# Side-chain changes in a minibinder against heme oxygenase

The starting design is a 77-residue minibinder that lays two helices against its target, heme oxygenase.

Target sequence: MSLKELTWKYHKNAERQAFVEELLSGISEARYATYLFNLHLTYDVLETLAMSVGLLDAIPELCRASRIYQDYQELWQANDRQPVSLKCVWNYTDYLQSIQHDRDGLMAHIYVRHMGDLSGGQLIASRVPGKGLMYQFDRPIPELKAYIRDQLHDGMADEAKLCFKYSTRLFQEMSELSR

Starting binder: DREVIRAKRRRDKALAEHLKANGAYVKFLKSGDGDKKKRRRLKKAAEKTAAELRKQLALYADKLFERIKRMQELGLR

The predicted pose of the binder on its target:
Amino acid sequence: MSLKELTWKYHKNAERQAFVEELLSGISEARYATYLFNLHLTYDVLETLAMSVGLLDAIPELCRASRIYQDYQELWQANDRQPVSLKCVWNYTDYLQSIQHDRDGLMAHIYVRHMGDLSGGQLIASRVPGKGLMYQFDRPIPELKAYIRDQLHDGMADEAKLCFKYSTRLFQEMSELSR
Amino acid sequence: DREVIRAKRRRDKALAEHLKANGAYVKFLKSGDGDKKKRRRLKKAAEKTAAELRKQLALYADKLFERIKRMQELGLR
Repeated sequence: MSLKELTWKYHKNAERQAFVEELLSGISEARYATYLFNLHLTYDVLETLAMSVGLLDAIPELCRASRIYQDYQELWQANDRQPVSLKCVWNYTDYLQSIQHDRDGLMAHIYVRHMGDLSGGQLIASRVPGKGLMYQFDRPIPELKAYIRDQLHDGMADEAKLCFKYSTRLFQEMSELSR
Repeated sequence: DREVIRAKRRRDKALAEHLKANGAYVKFLKSGDGDKKKRRRLKKAAEKTAAELRKQLALYADKLFERIKRMQELGLR
């Protein structure tokens, strides 16, 4: 079974969260900026560690952290204080540090996050406020997807499931915020 | 945090250099040009910028995790 098939249940569980419906049905600028602020730290850490072990040497254009931060800044300009930091994001970055030398483990997280962005990002970009720089890539999407697929194997399934669980928790914590 | 910002700027500069060098290599590969000397030179340049980026990433990661730990401790307020 492919990695996609092995992790499908966890992928669907993340997609069914109320926050995902909010993204697709018209999220406010403030809520989306709060999400991007928290998402930025997850991508900044993941991409820093993945690049540190050479995973992205051939496809540095895959990196999203800077684009996520620019989208956040576009939408949060009028506020003096930063958005709330979510506990699940701190937990996730701590977990990533614990696997910082695990090339396959880090690749499983790249699969879940970046393949998701490449596959579903155009729909999300059409629904959310702002420029959507997070979903704009400087190389053809099929080329980036092919590079990711070439790096995958079934042994990554448990780690990919864990990454989906972290994504689900982030969506749940976003839904738990008042306003 | 001045040290995190400085390390991030060095990481970002190294990333920009690698994007440029890797981009040149990928463009050459797509061109169909069979010049083996040019291919090797561009590949070596991309490998050099990737190695420098890895160095700056390790330095940034150290500062970033120190800040994350410090903010977690303060965030109990």

On binder helix 1, Arg11 pairs with target Asp44, while His18, Leu19 and Asn22 follow the target stretch from Asp57 to Glu61. Binder Val26 and Lys30 reach target Arg139 and Glu143. On helix 2, Arg54 pairs with target Asp57, Leu57 and Tyr60 lie along the target helix spanning Asp44 to Ser52, and Phe65 meets target Val45, Leu49 and Gln97. Binder Ile68, Met71 and Gln72 gather around target Trp90.

All structures and binding changes here come from computation, not from measurement. Each trial mutates the reference, meaning the best binder so far.

## Trial 1: p.Asn22Arg/p.Ala45Lys

The prediction for this pair against heme oxygenase: strongly unfavorable. Binder Asn22 hydrogen-bonds to the backbone of target Ala58 and rests against Pro60, whereas binder Ala45 has no lasting contact. The variant cannot be placed reliably, so there are no new contacts to read. Position 22 is the likelier cause, although this trial cannot separate the two.

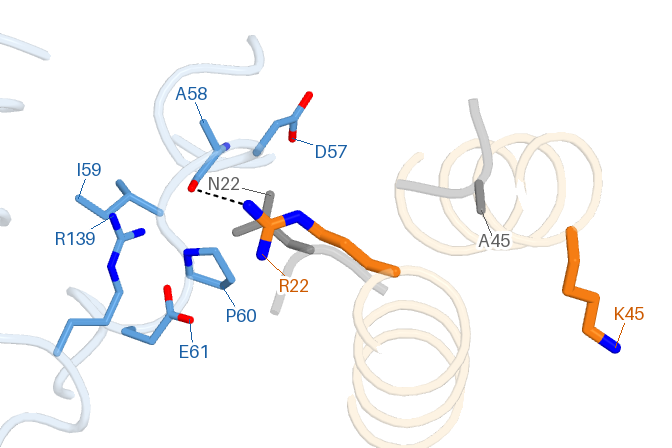
The p.Asn22Arg/p.Ala45Lys variant near target Ala58, Pro60 and Glu61, with the old side chain gray, the new one orange and target residues blue. Dashes in these pictures mark polar contacts in a single prediction; a bond that most other predictions lack is treated as absent in the text.

## Trial 2: p.Gln72Lys

With p.Gln72Lys, predicted binding improves. Like the glutamine, the lysine lies against target Trp90, but its charged tip adds a salt bridge to target Asp94, which plausibly explains the gain. Binder Leu64 also picks up target Val45. This variant becomes the reference.

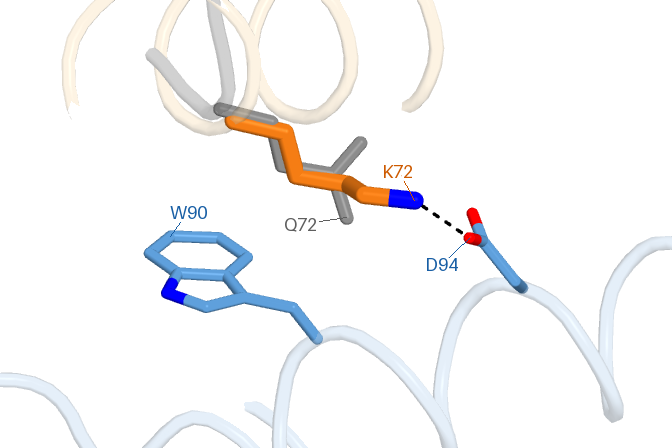
The p.Gln72Lys site with target Trp90 and Asp94.

## Trial 3: p.Lys30Arg/p.Arg77Ile

With the reference as the baseline, this pair raises predicted affinity. Binder Arg30 keeps the salt bridge to target Glu143 and adds contact with Pro140, though it sits near the target's positive Arg139. At the binder's tail, Arg77 has no steady partner, while Ile77 settles on target Trp90.

Binder Leu64, Ile68 and Lys72 lose contact with target Val45, Thr93 and Trp90, respectively. Either mutation could supply the net gain, and both are carried forward.

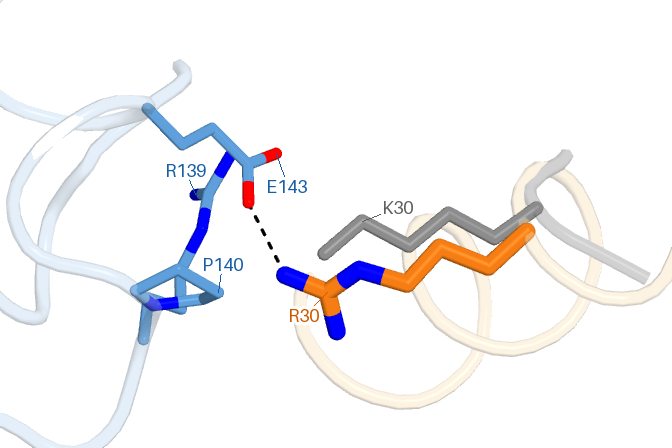
The p.Lys30Arg site with target Arg139, Pro140 and Glu143.

## Trial 4: p.Leu19Phe

For p.Leu19Phe, the computed verdict is strongly unfavorable. Binder Leu19 fits against target Pro60 and Glu61, and with phenylalanine no dependable binding arrangement emerges. Both residues are hydrophobic, so the larger, rigid ring may simply be a poor shape for this spot. Leu19 stays.

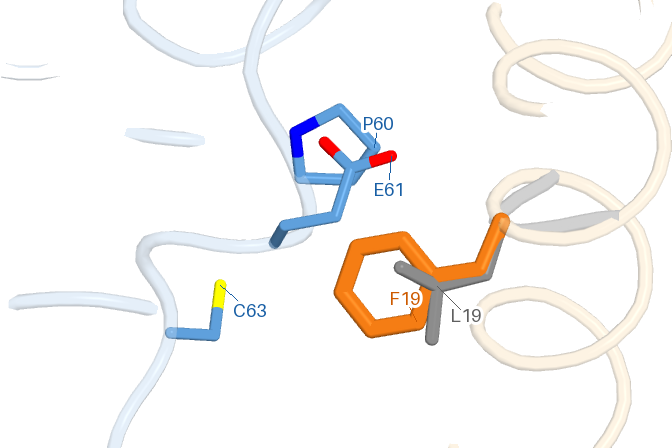
The p.Leu19Phe variant laid onto the reference pose, beside target Pro60, Glu61 and Cys63.

## Trial 5: p.Asn22Tyr/p.Ile77Val

With these two mutations, modelled binding weakens sharply. In the reference, binder Asn22 bonds to the backbone of target Ala58 and Ile77 touches target Trp90, but the variant's placement is too uncertain to follow either. A bulky ring replacing a small amide seems more disruptive than trimming the terminal residue, though neither is isolated here. Neither is kept.

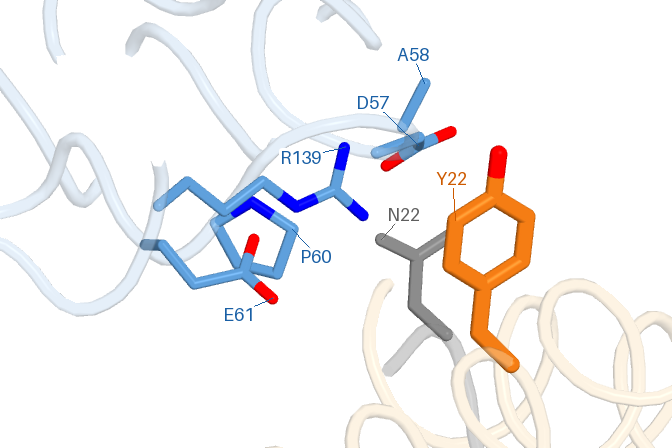
The p.Asn22Tyr site with target Asp57, Ala58 and Pro60.

## Trial 6: p.Tyr60Glu

Relative to the reference, p.Tyr60Glu greatly lowers predicted affinity. Binder Tyr60 hydrogen-bonds to target Asp44 and covers both it and Thr48. Glutamate still touches Thr48 and bonds to it, but puts a negative charge beside Asp44.

Binder Arg11 loses its bonds to target Asp44 and Thr48, and His18 loses its bond to the backbone of target Asp57. Repulsion probably unsettles this network, and new contacts from binder Lys8 and Leu64 do not compensate. Tyr60 stays.

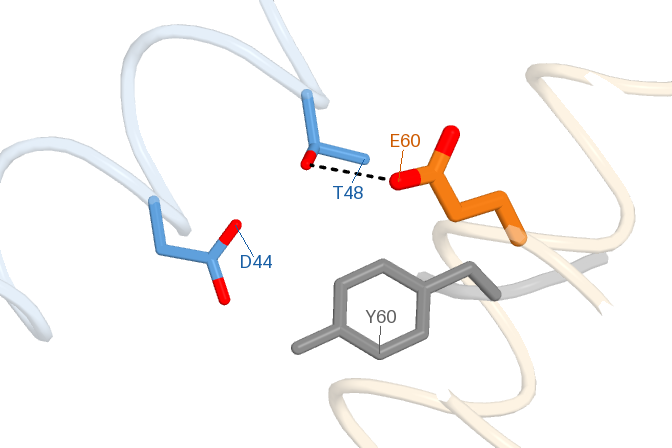
The p.Tyr60Glu site with target Asp44 and Thr48.

## Trial 7: p.Val26Glu

The prediction for p.Val26Glu against the target: strongly unfavorable. Binder Val26 leans on target Arg139, and glutamate keeps that contact while adding a salt bridge, so the contacts do not explain the loss. One possibility is that stripping water from the carboxylate costs more than the pairing returns. The reference keeps its valine.

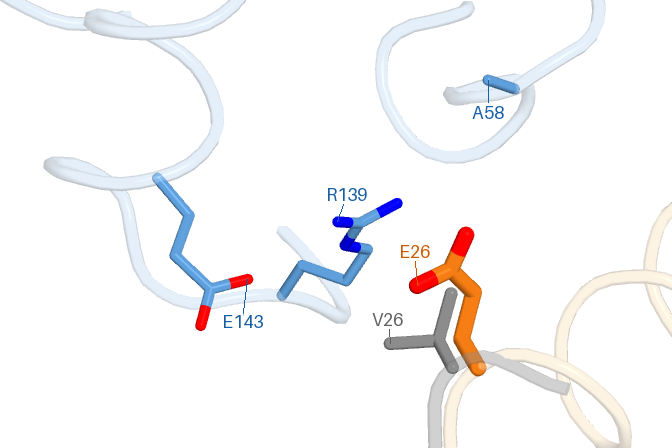
The p.Val26Glu site with target Ala58, Arg139 and Glu143.

## Trial 8: p.Arg54Asn/p.Ile77Ser

With this pair, binding is expected to weaken greatly. Binder Arg54 lies against target Ser52 and forms a salt bridge with Asp57, while binder Ile77 covers target Trp90. Neither shorter, polar replacement holds a steady contact, and the binder adopts a different pose. Losing either attachment could be responsible, and both mutations are dropped.

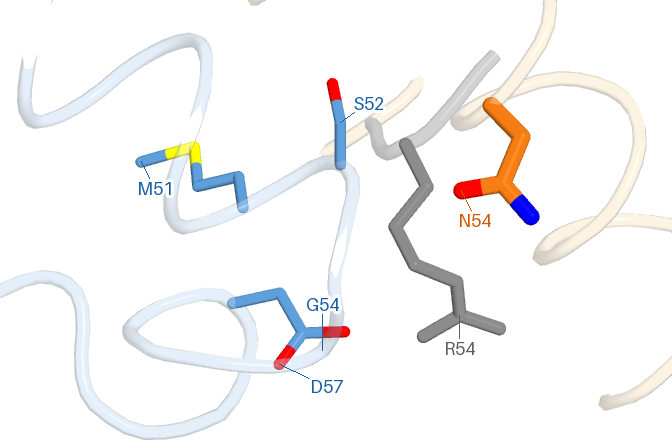
The p.Arg54Asn site with target Ser52, Gly54 and Asp57.

## Trial 9: p.Asn22Arg

Compared with the reference, p.Asn22Arg alone lowers computed affinity by a wide margin. Arginine retains asparagine's contacts with target Ala58 and Pro60, and adds a bond to the backbone of target Asp57 and a salt bridge with Glu61. However, it also approaches the target's positive Arg139. Binder His18 loses its hold on target Asp57 and Pro60, and binder Leu19 leaves target Glu61.

The long side chain appears to gain contacts at its neighbors' expense. This fits the tyrosine-containing variant too, suggesting that position 22 needs a compact residue. Asn22 stays.

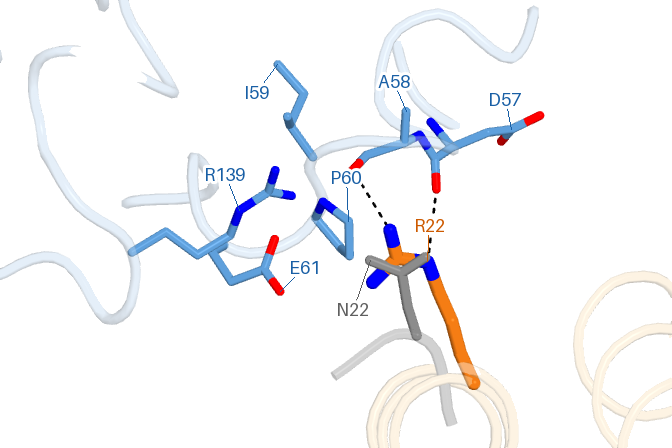
The p.Asn22Arg site with target Asp57, Ala58, Glu61 and Arg139.

## Trial 10: p.Val26Ile/p.Phe65Trp

For this pair, the modelled effect is strongly unfavorable. The binder shifts: Trp65 contacts target Ala58, in place of the Val45, Leu49 and Gln97 patch that phenylalanine occupies. Binder position 26 leaves target Arg139 and only grazes target Val45 and Trp90. Extra bulk at either site might spoil the original fit, and neither mutation is kept.

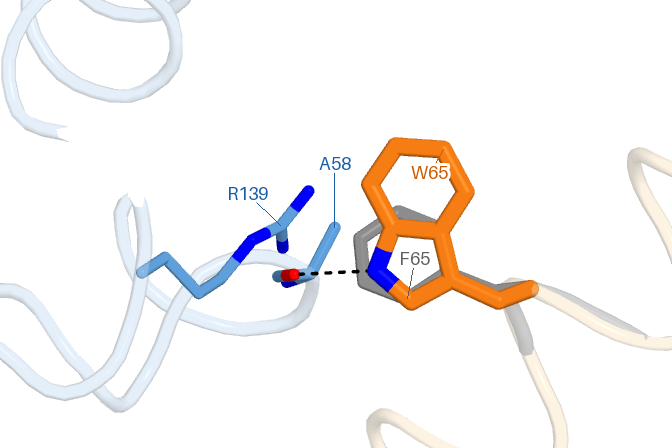
The p.Phe65Trp site with target Ala58 and Arg139, the old binder laid onto the new pose.

## Trial 11: p.Leu57Ala

With p.Leu57Ala, predicted binding improves. On helix 2, alanine touches the same target residues as leucine: Thr48, Met51 and Ser52. Around it, binder Arg11 and Leu53 now reach target Met51, and binder Leu15 reaches target Cys63. The smaller side chain probably lets the surfaces sit closer together. Ala57 joins the reference.

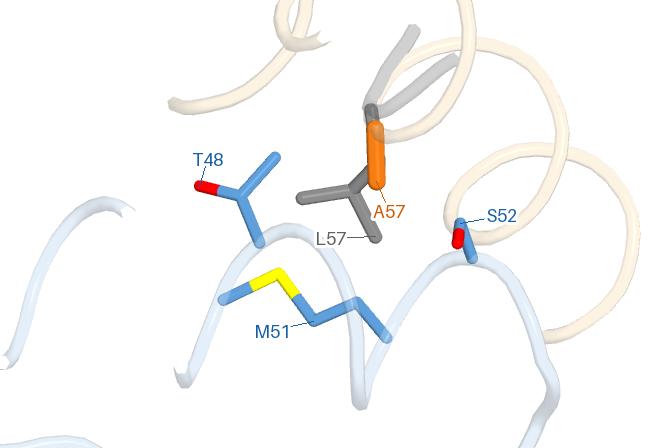
The p.Leu57Ala site with target Thr48, Met51 and Ser52.

## Trial 12: p.Arg54Met

Against the updated reference, p.Arg54Met sharply lowers predicted affinity. Arginine's salt bridge to target Asp57 disappears, along with its contacts to target Ser52 and Gly54. The binder docks differently, with Met54 against target His40, Asp44 and Tyr69. Methionine is long but neutral, so this result and the earlier asparagine variant suggest that the charged group helps locate the binder. Arg54 stays.

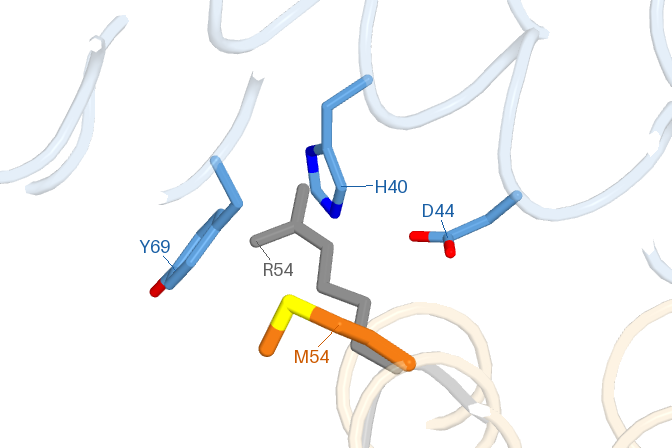
The p.Arg54Met site with target His40, Asp44 and Tyr69, the old binder laid onto the new pose.

## Trial 13: p.Phe65Tyr/p.Ile77Val

The prediction for this pair against the target: essentially no effect. Binder Tyr65 gives up phenylalanine's contacts with target Val45 and Leu49, instead lying against target Thr93 and Gln97 and bonding to their backbones. Val77 still touches target Trp90, joined by binder Met71. Polar gains may offset hydrophobic losses, and the reference is unchanged.

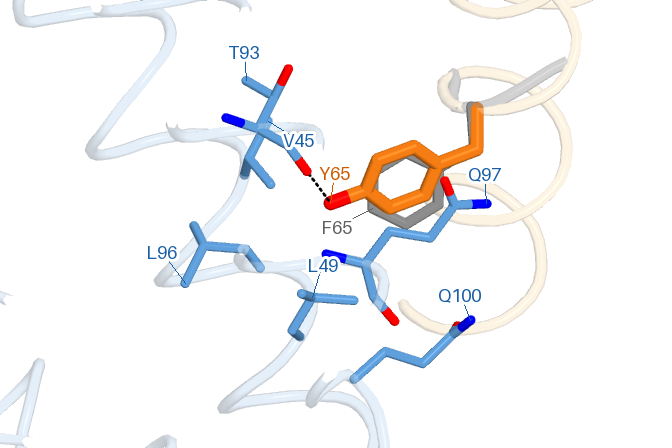
The p.Phe65Tyr site with target Val45, Leu49, Thr93 and Gln97.

## Trial 14: p.Ile68Trp

With p.Ile68Trp, computed binding holds about steady. Binder Ile68 touches target Trp90, and tryptophan extends that footprint to target Val45 and Thr93, while binder Phe65 gains target Gln100. There seems to be room for a large ring here, but the added contact brings no clear benefit. Ile68 stays.

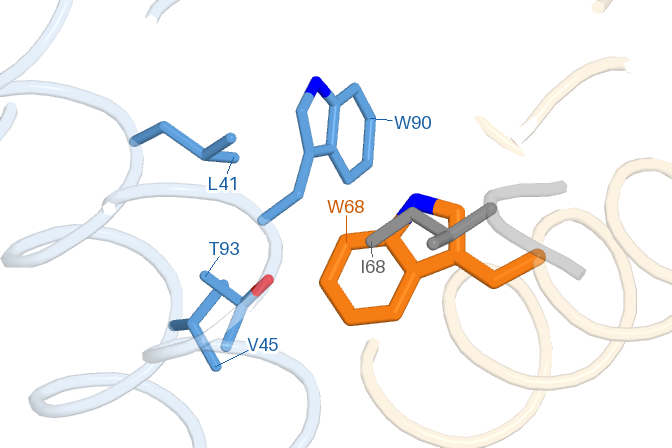
The p.Ile68Trp site with target Val45, Trp90 and Thr93.

## Trial 15: p.Asp1Asn/p.Lys72Arg

With the reference as the baseline, this pair leaves predicted affinity about level. Binder position 1 has no persistent target contact in either form. Arg72 preserves lysine's salt bridge to target Asp94 and adds a bond to the backbone of target Trp90, suggesting that either positive residue can serve. Neither mutation is carried forward.

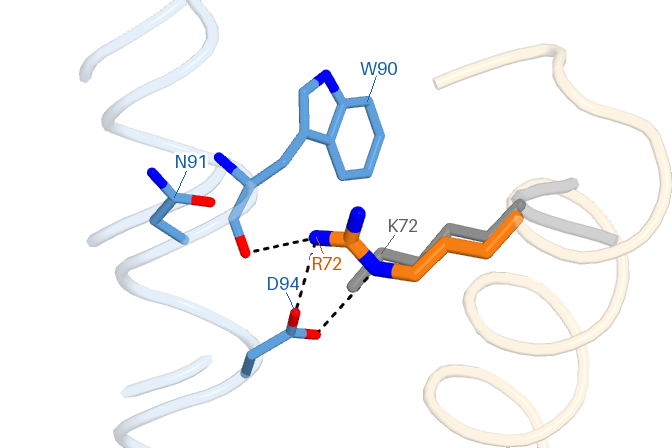
The p.Lys72Arg site with target Trp90, Asn91 and Asp94.

## The resulting design: p.Lys30Arg/p.Leu57Ala/p.Gln72Lys/p.Arg77Ile

The best of the series is the variant from trial 11. It is predicted to bind far better than the start, with a confidently modelled interface.

Final binder: DREVIRAKRRRDKALAEHLKANGAYVKFLRSGDGDKKKRRRLKKAAEKTAAELRKQAALYADKLFERIKRMKELGLI

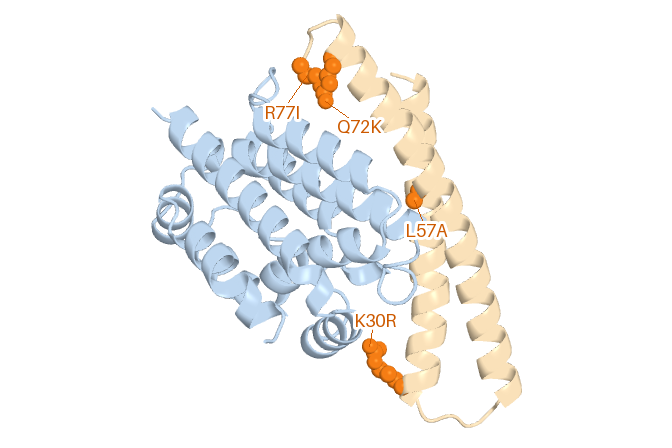
The whole final complex, with the target pale blue, the binder pale orange and side chains that differ from the start as orange spheres.

## What this target wants from a binder

The predictions favor positive side chains facing the target's acidic residues: binder Arg11 at Asp44, Arg54 at Asp57, Arg30 at Glu143, and lysine or arginine at position 72 for Asp94. Single mutations support this most directly at positions 54 and 72. Beside target Asp44, they favor the neutral hydrogen bond donor Tyr60 over another negative charge.

They also favor a close fit. On binder helix 1, that means keeping His18, Leu19 and the compact Asn22 around target Pro60, with Val26 against target Arg139. On helix 2, it means a small alanine at position 57. Hydrophobic binder residues at 65, 68 and 77 suit the target surface around Val45 and Trp90, with some latitude: Trp68 is tolerated, as is Tyr65 together with Val77.

The predictions argue against bulk at binder positions 19 and 22, glutamate at 26 or 60, a neutral residue at 54, and enlarging 26 and 65 together. A new salt bridge is no guarantee of better predicted binding, so check what happens to the neighboring contacts as well.